# Fitting a minibinder to an Mth938-like protein

The target is an Mth938-like domain-containing protein. Its site spans strands and neighbouring helices, mixing hydrophobic side chains with glutamates and lysines.

Target sequence: MHIDSSSFGNIRINGCDYSSDVIIYPDRVDSRWWRMEGHRLQENDIKEILRMAPQILIVGTGQDDRMKIDPQLKTLLEQKGIELFAAITPEACKLHNKLMKSNKSVVTALHLTC

Starting 68-residue minibinder: GPPPSPSERWRFSQRFFRILVNADDEEEAARAIAEIEAIASESGNPRFADLFDLFIDVLEAEARSHHQ

The predicted pose of the binder on its target:
Amino acid sequence: MHIDSSSFGNIRINGCDYSSDVIIYPDRVDSRWWRMEGHRLQENDIKEILRMAPQILIVGTGQDDRMKIDPQLKTLLEQKGIELFAAITPEACKLHNKLMKSNKSVVTALHLTC
Amino acid sequence: GPPPSPSERWRFSQRFFRILVNADDEEEAARAIAEIEAIASESGNPRFADLFDLFIDVLEAEARSHHQ
């Protein structure tokens, strides 16, 4: 899954446009991703990712870095052997595309607005 | 130096990811490889070997794609 472009509140992935927060799996996009608190990422927001246990989880924290990742979730990801990269969404998108050239399993969760 | 805690591994992985994100051409990729090698050498922690290999492999692949 290649990210063609991103902007505030919008992303194009493999030629398809999305206007909500997304999770990019190796073979599909979840465009119905919703969090209990809009600017907080916690365990309950990514249960499927935790079950899948990808080698790398990329988190786009929004254009203004407003989404904050629970410290407890960071600890859980480390315990499961999942490498976490968290950055503002433009940087997360750039890393996603670079890692698509690797043989690692990557999941990318993107907050598209603030 | 002291062995890294789990949170120290996270800090090193963030440095490596940041280096990777900022390497946009072959010259930047070559400098990024050298920087990652220096960090890996200074850490002395073999638990970073898998991170080192990942980032070097991606940087080398990125450099080759820019030759096209």
């Amino acid at each position: 899954m290649h990210i063609d472009s991103s902007s505030f509140g919008n992303i194009r992935i493999n030629g398809c446009d999305y206007s909500s927060d997304v999770i990019i799996y190796p073979d599909r996009v979840d465009s119905r991703w919703w969090r209990m608190e809009g600017h907080r990422l916690q365990e309950n927001d990514i249960k499927e990712i935790l079950r899948m246990a990808p080698q790398i989880l990329i988190v786009g924290t929004g254009q203004d870095d407003r989404m904050k990742i629970d410290p407890q979730l960071k600890t859980l990801l480390e315990q499961k052997g999942i490498e976490l990269f968290a950055a503002i969404t433009p940087e997360a998108c750039k890393l996603h595309n670079k890692l698509m050239k690797s043989n690692k399993s990557v999941v990318t969760a993107l907050h598209l607005t603030c | 130096g002291p062995p890294p805690s789990p949170s120290e591994r996270w800090r090193f992985s963030q440095r490596f990811f940041r280096i990777l994100v900022n390497a946009d051409d072959e010259e930047e990729a070559a400098r990024a490889i050298a920087e990652i090698e220096a960090i890996a050498s200074e850490s002395g922690n073999p638990r970073f070997a898998d991170l080192f290999d990942l980032f070097i492999d991606v940087l080398e692949a990125e450099a080759r794609s820019h030759h096209q």

All structures and binding outcomes here are computed, and none is measured. Each step makes replacements in the best design so far and is compared with it.

## The contacts of helices 1 and 3

Q: Could you tell me whether L20F/L51V/S65T improves affinity?

A: No, predicted affinity drops sharply. Originally, binder Leu20 rests against target Leu95 and Lys98, Leu51 meets target Glu83, and Ser65 hydrogen-bonds to target Lys101. The variant cannot be placed reliably, so no single replacement can be blamed.

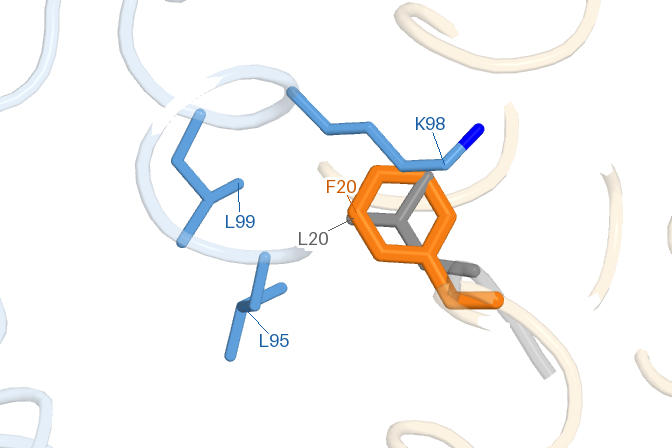
L20F, with the old side chain gray, the new one orange, and target Leu95, Lys98 and Leu99 blue. The close-ups each come from a single predicted structure, whose polar contacts are dashed; the description keeps to bonds found in a majority of the models.

Q: Suppose someone swaps in L51Y/V58Q. Is that an upgrade?

A: No, a large predicted downgrade, with an uncertain pose. Binder Val58 normally lies against target Lys98 and Leu99, a surface that may not suit polar glutamine. Tyrosine also adds bulk near target Glu83.

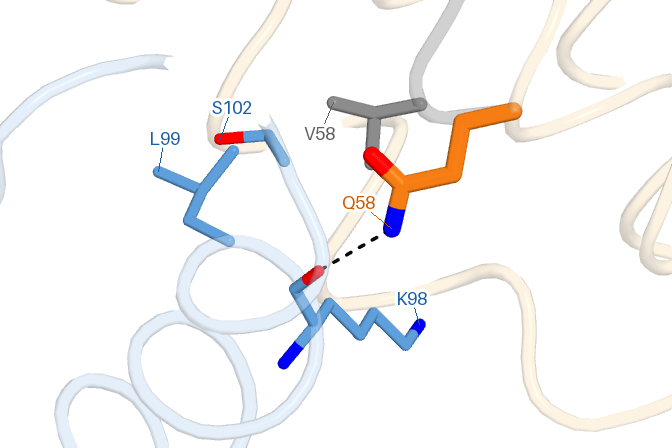
V58Q beside target Lys98, Leu99 and Ser102.

Q: Does R9N/D24A/V58A undermine what the binder already does well?

A: Yes, it undermines predicted binding. Binder Arg9 and Asp24 give up salt bridges to target Glu83 and Lys94, and the smaller Ala58 only grazes the target. A new hydrogen bond from Asn9 to target Glu78 apparently cannot compensate.

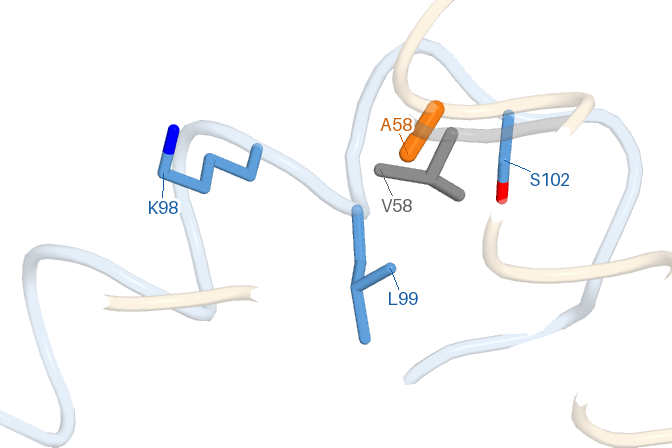
V58A beside target Lys98, Leu99 and Ser102.

## Along helix 1

Q: How would you characterise the impact of L20Q/V21M on the bound state?

A: The modelled complex is greatly destabilised, leaving no dependable pose. Binder Leu20 and Val21 both originally touch target Leu95. Glutamine adds polarity and methionine adds length, either of which could spoil that fit.

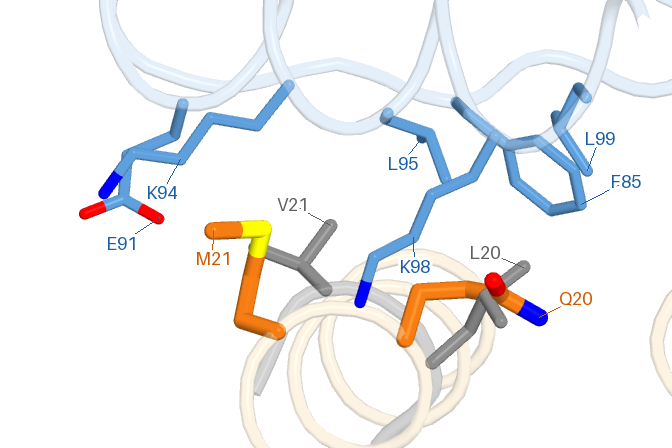
L20Q/V21M near target Phe85, Leu95 and Lys98.

Q: I'm tempted to drop W10I/V21H. Would I miss a better binder?

A: No, drop it; predicted binding declines steeply. Binder Trp10 only brushes the target, whereas Val21 nestles among target Phe85, Glu91 and Leu95. Histidine may be too large or polar there, though the new contacts are unresolved.

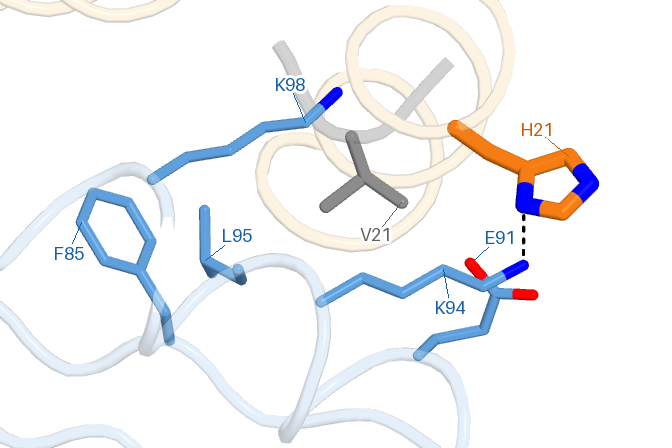
V21H near target Phe85, Glu91 and Leu95.

Q: Could you tell me whether R9I/D24N improves affinity?

A: No, computed affinity drops. Both replacements remove a charge, and the salt bridges to target Glu83 and Lys94 disappear. Binder Ile9 now touches target Glu78 and binder Arg47 pairs with it, seemingly an inadequate exchange.

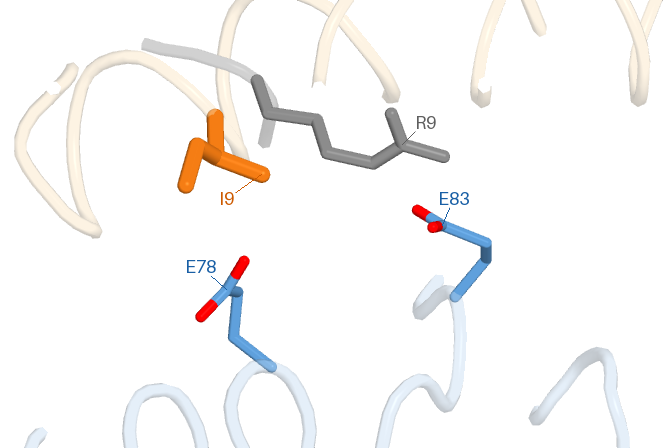
R9I with target Glu78 and Glu83.

Q: Suppose we swap in Q14V/V21Q. Is that an upgrade?

A: No, a severe predicted downgrade, without a trustworthy pose. Valine cannot reproduce the side-chain hydrogen bond from binder Gln14 to the backbone of target Leu84. Meanwhile, Gln21 brings an amide to a largely hydrophobic contact.

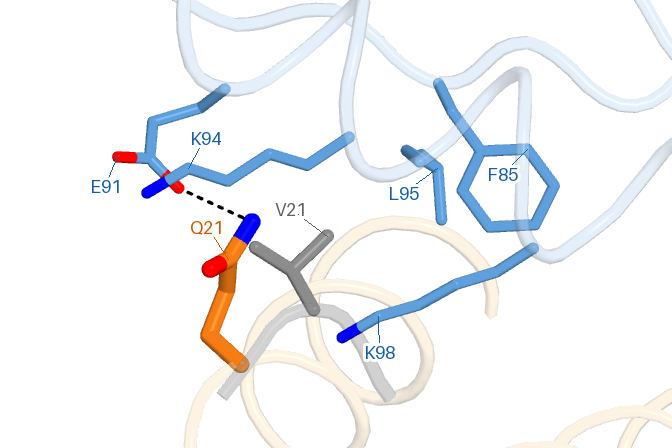
V21Q near target Phe85, Glu91 and Leu95.

## The centre of the interface and its flanks

Q: Does F17V/A23R/E62W undermine the best design so far?

A: Yes, heavily, according to the prediction, and the binder's placement becomes uncertain. Valine has less reach than binder Phe17, which touches target Ile56, Glu83, Phe85 and Leu95. Tryptophan cannot keep binder Glu62's salt bridges to target Lys98 and Lys101, and Arg23 adds positive charge near the former.

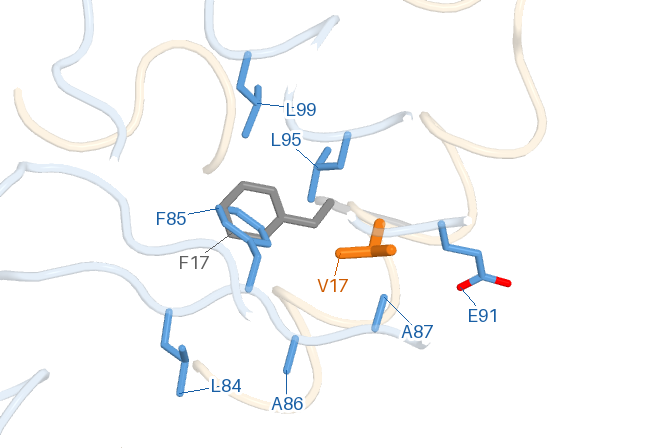
F17V facing target Phe85, Ala87 and Leu95.

Q: What impact does F17W/D24K/S65N have on the bound state?

A: The computed bound state is destabilised. Binder Trp17 keeps target Phe85 and Leu95 but loses Ile56 and Glu83. Lys24 forfeits the salt bridge to target Lys94, and Asn65 scarcely reaches target Lys101. A new pairing of binder Asp57 with target Lys104 appears insufficient.

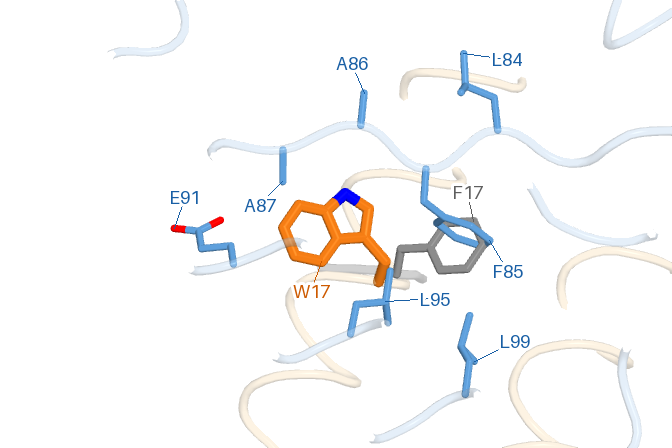
F17W facing target Phe85, Ala87 and Leu95.

Q: I'm tempted to drop S7Y/F17M. Would I miss a better binder?

A: No, it is predicted to bind about the same, and the starting design stays. Binder Tyr7 makes no lasting contact, while Met17 lies against target Phe85, Ala87 and Leu95. Binder Ser13 and Phe55 also reach target Phe85, perhaps offsetting contacts lost elsewhere. An aromatic ring at 17 seems dispensable.

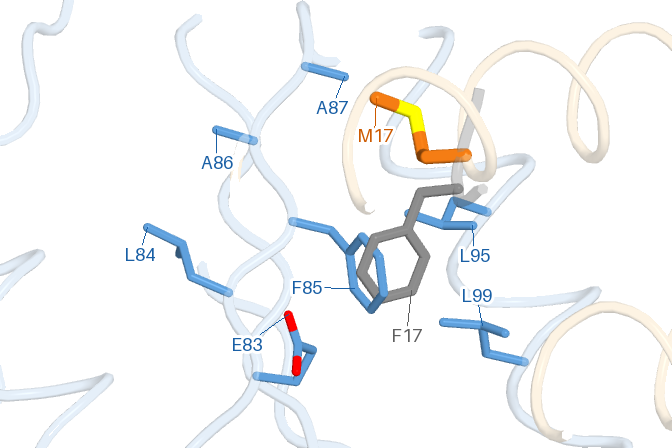
F17M facing target Phe85, Ala87 and Leu95.

Q: Could you tell me whether W10R/L20R improves affinity?

A: No, expected affinity falls a long way, and no reliable pose emerges. Arginine at binder position 20 would put positive charge beside target Leu95 and Lys98, a plausible mismatch, although W10R may contribute.

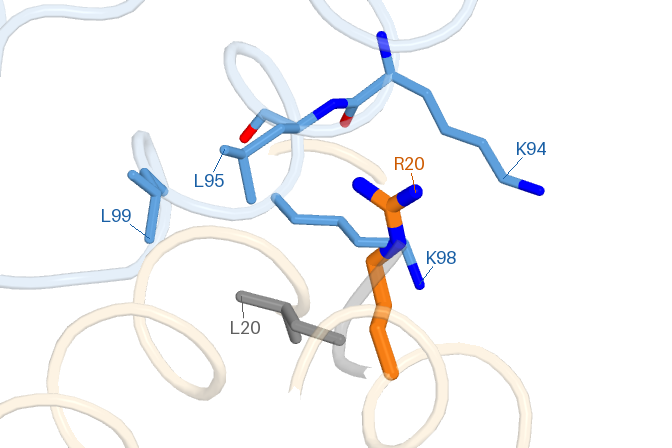
L20R, laid onto the earlier design's pose, near target Lys94, Leu95 and Lys98.

Q: Suppose someone swaps in L54K/E62R. Is that an upgrade?

A: No, a predicted downgrade. On helix 3, binder Leu54 originally touches target Lys104, and Glu62 pairs with target Lys98 and Lys101. The new pose is uncertain, but positive side chains facing these lysines probably meet repulsion.

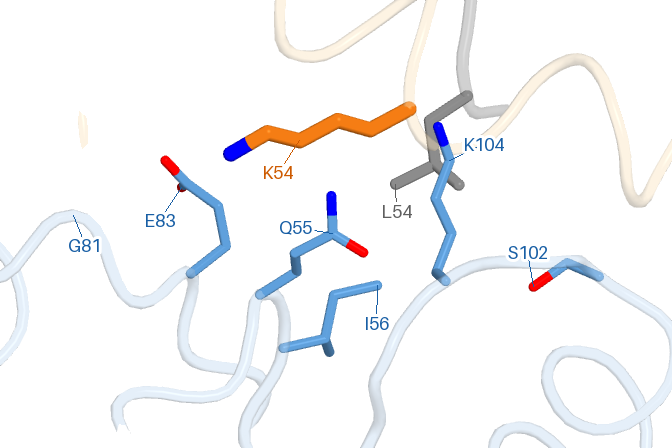
L54K near target Ile56, Glu83 and Lys104.

Q: Does P6R/F17I/R18K undermine the best design so far?

A: No, it builds on it with a large predicted gain, and all three replacements are carried forward. Where binder Pro6 simply touched target Glu78, Arg6 adds a salt bridge to it and a hydrogen bond to target Thr75. Ile17 retains target Phe85 and Leu95, while Lys18 keeps the salt bridge to target Glu91 and also lies against it.

Nearby, binder Gln14 moves its hydrogen bond from the backbone of target Leu84 to that of Ala86. Binder Trp10 and Ser13 settle against target Ala86 and Phe85, respectively. The step does not isolate any replacement's share.

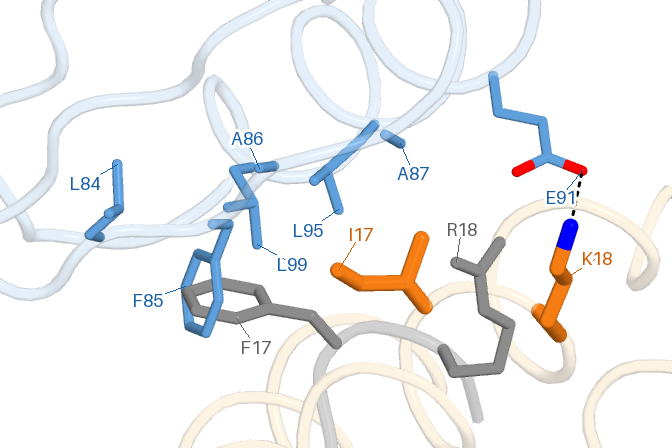
F17I/R18K with target Phe85, Glu91 and Leu95.

## The edges of the interface

Q: How would you characterise the impact of D25T/F52S?

A: The modelled bound state is about as stable as before, and neither replacement is kept. Neither binder position holds a contact with the target before or after, which fits the result.

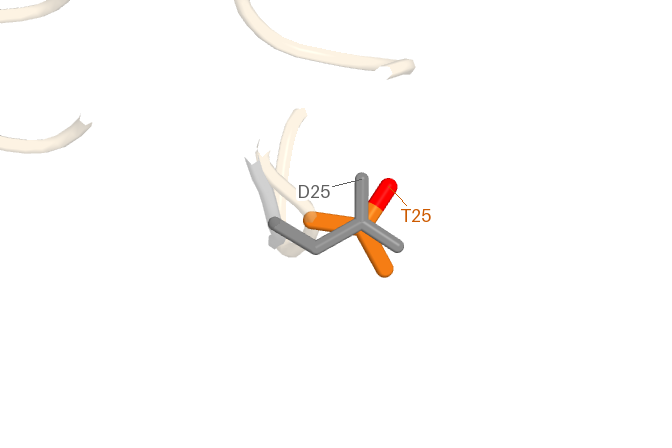
D25T, with no target residue close enough to draw.

Q: I'm tempted to drop R6D/A23Y. Would I miss a better binder?

A: No, drop it; computed binding declines greatly. Binder Asp6 loses arginine's hold on target Thr75 and Glu78. Tyr23 preserves the hydrogen bond from its backbone to target Lys98, so position 6 is the likelier cause.

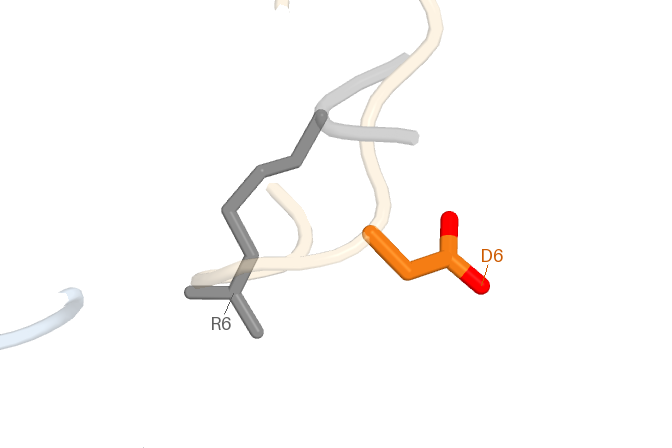
R6D, with the old binder laid onto the new pose and no target residue close enough to draw.

Q: Could you tell me whether R6E/Q14M improves affinity?

A: No, predicted affinity drops. Binder Glu6 sets a negative charge beside target Glu78, where arginine had formed a salt bridge. Met14 also loses the hydrogen bond to the backbone of target Ala86. Both losses may matter.

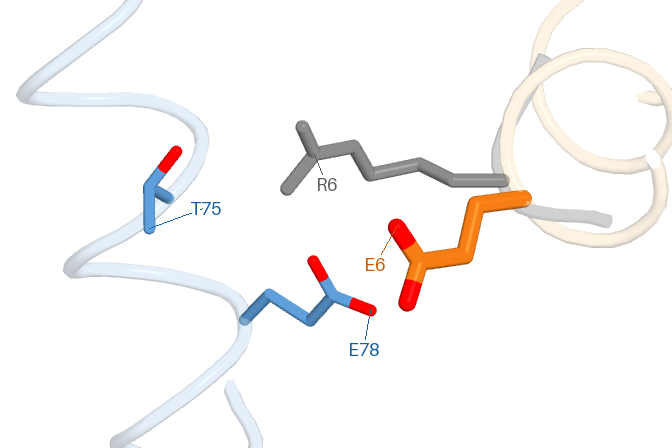
R6E beside target Thr75 and Glu78.

Q: Suppose we swap in A29T/S65E. Is that an upgrade?

A: Yes, a predicted upgrade, and both replacements are carried forward. Binder Ser65 has no persistent contact by this stage, but the longer, negative Glu65 forms a salt bridge with target Lys101. Binder Val58 also gains target Ser102. Position 29, on helix 2, stays out of contact, so Glu65 is the more plausible contributor.

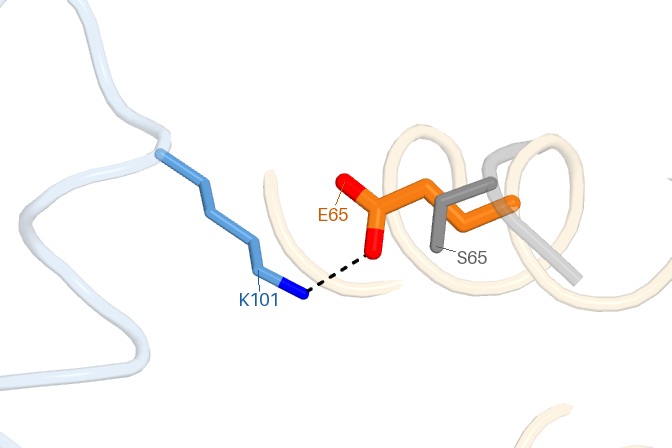
S65E beside target Lys101.

Q: Does R6E/R9Y undermine the best design so far?

A: Yes, predicted binding suffers badly. Binder Glu6 again faces the like charge of target Glu78. Tyr9 hydrogen-bonds to target Glu83 but cannot replace arginine's salt bridge, so both glutamates lose their positive partners.

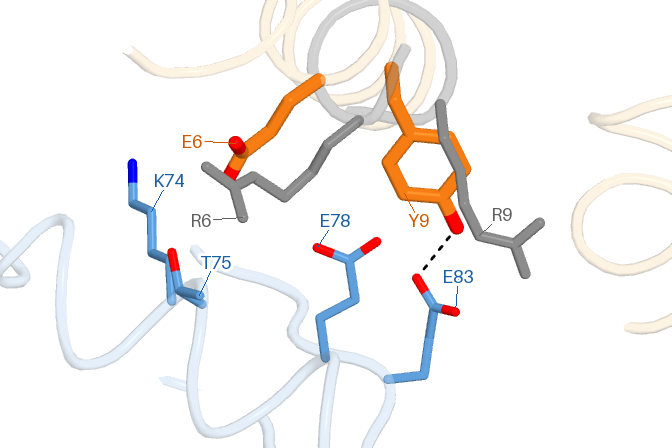
R6E/R9Y with target Lys74, Thr75, Glu78 and Glu83.

## The whole interface

The best design overall carries P6R/F17I/R18K/A29T/S65E and is predicted to bind far better than the start.

Final sequence: GPPPSRSERWRFSQRFIKILVNADDEEETARAIAEIEAIASESGNPRFADLFDLFIDVLEAEAREHHQ

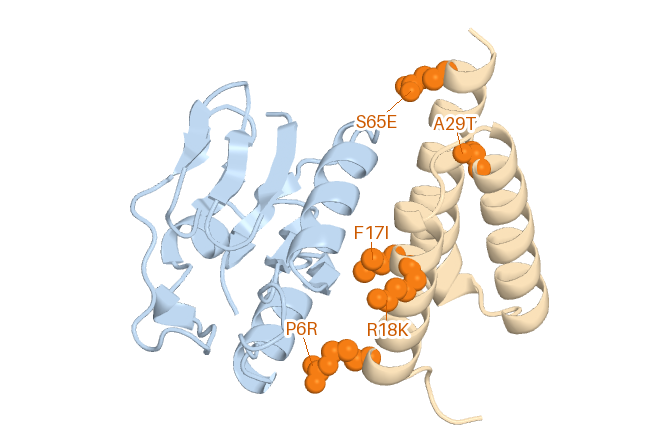
The final complex, with the target pale blue, the binder pale orange and side chains that differ from the start as orange spheres.

The predictions favour a hydrophobic centre flanked by complementary charges, although these preferences are inferred from grouped replacements. At the centre, binder Ile17, Leu20, Val21, Leu54 and Val58 cover the surface around target Phe85, Leu95, Lys98 and Leu99. Methionine also appears tolerated at 17. Binder Gln14 supplies a hydrogen bond to the target's backbone.

Helix 1 does best with positive side chains at 6, 9 and 18, facing target Glu78, Glu83 and Glu91. Helix 3 does best with negative ones at 62 and 65, facing the target's Lys98 and Lys101 patch.

The predictions argue against acids at binder position 6, removing the charge at 9, 24 or 62, placing lysine at 54, and putting bulkier or polar side chains at 20, 21 or 58.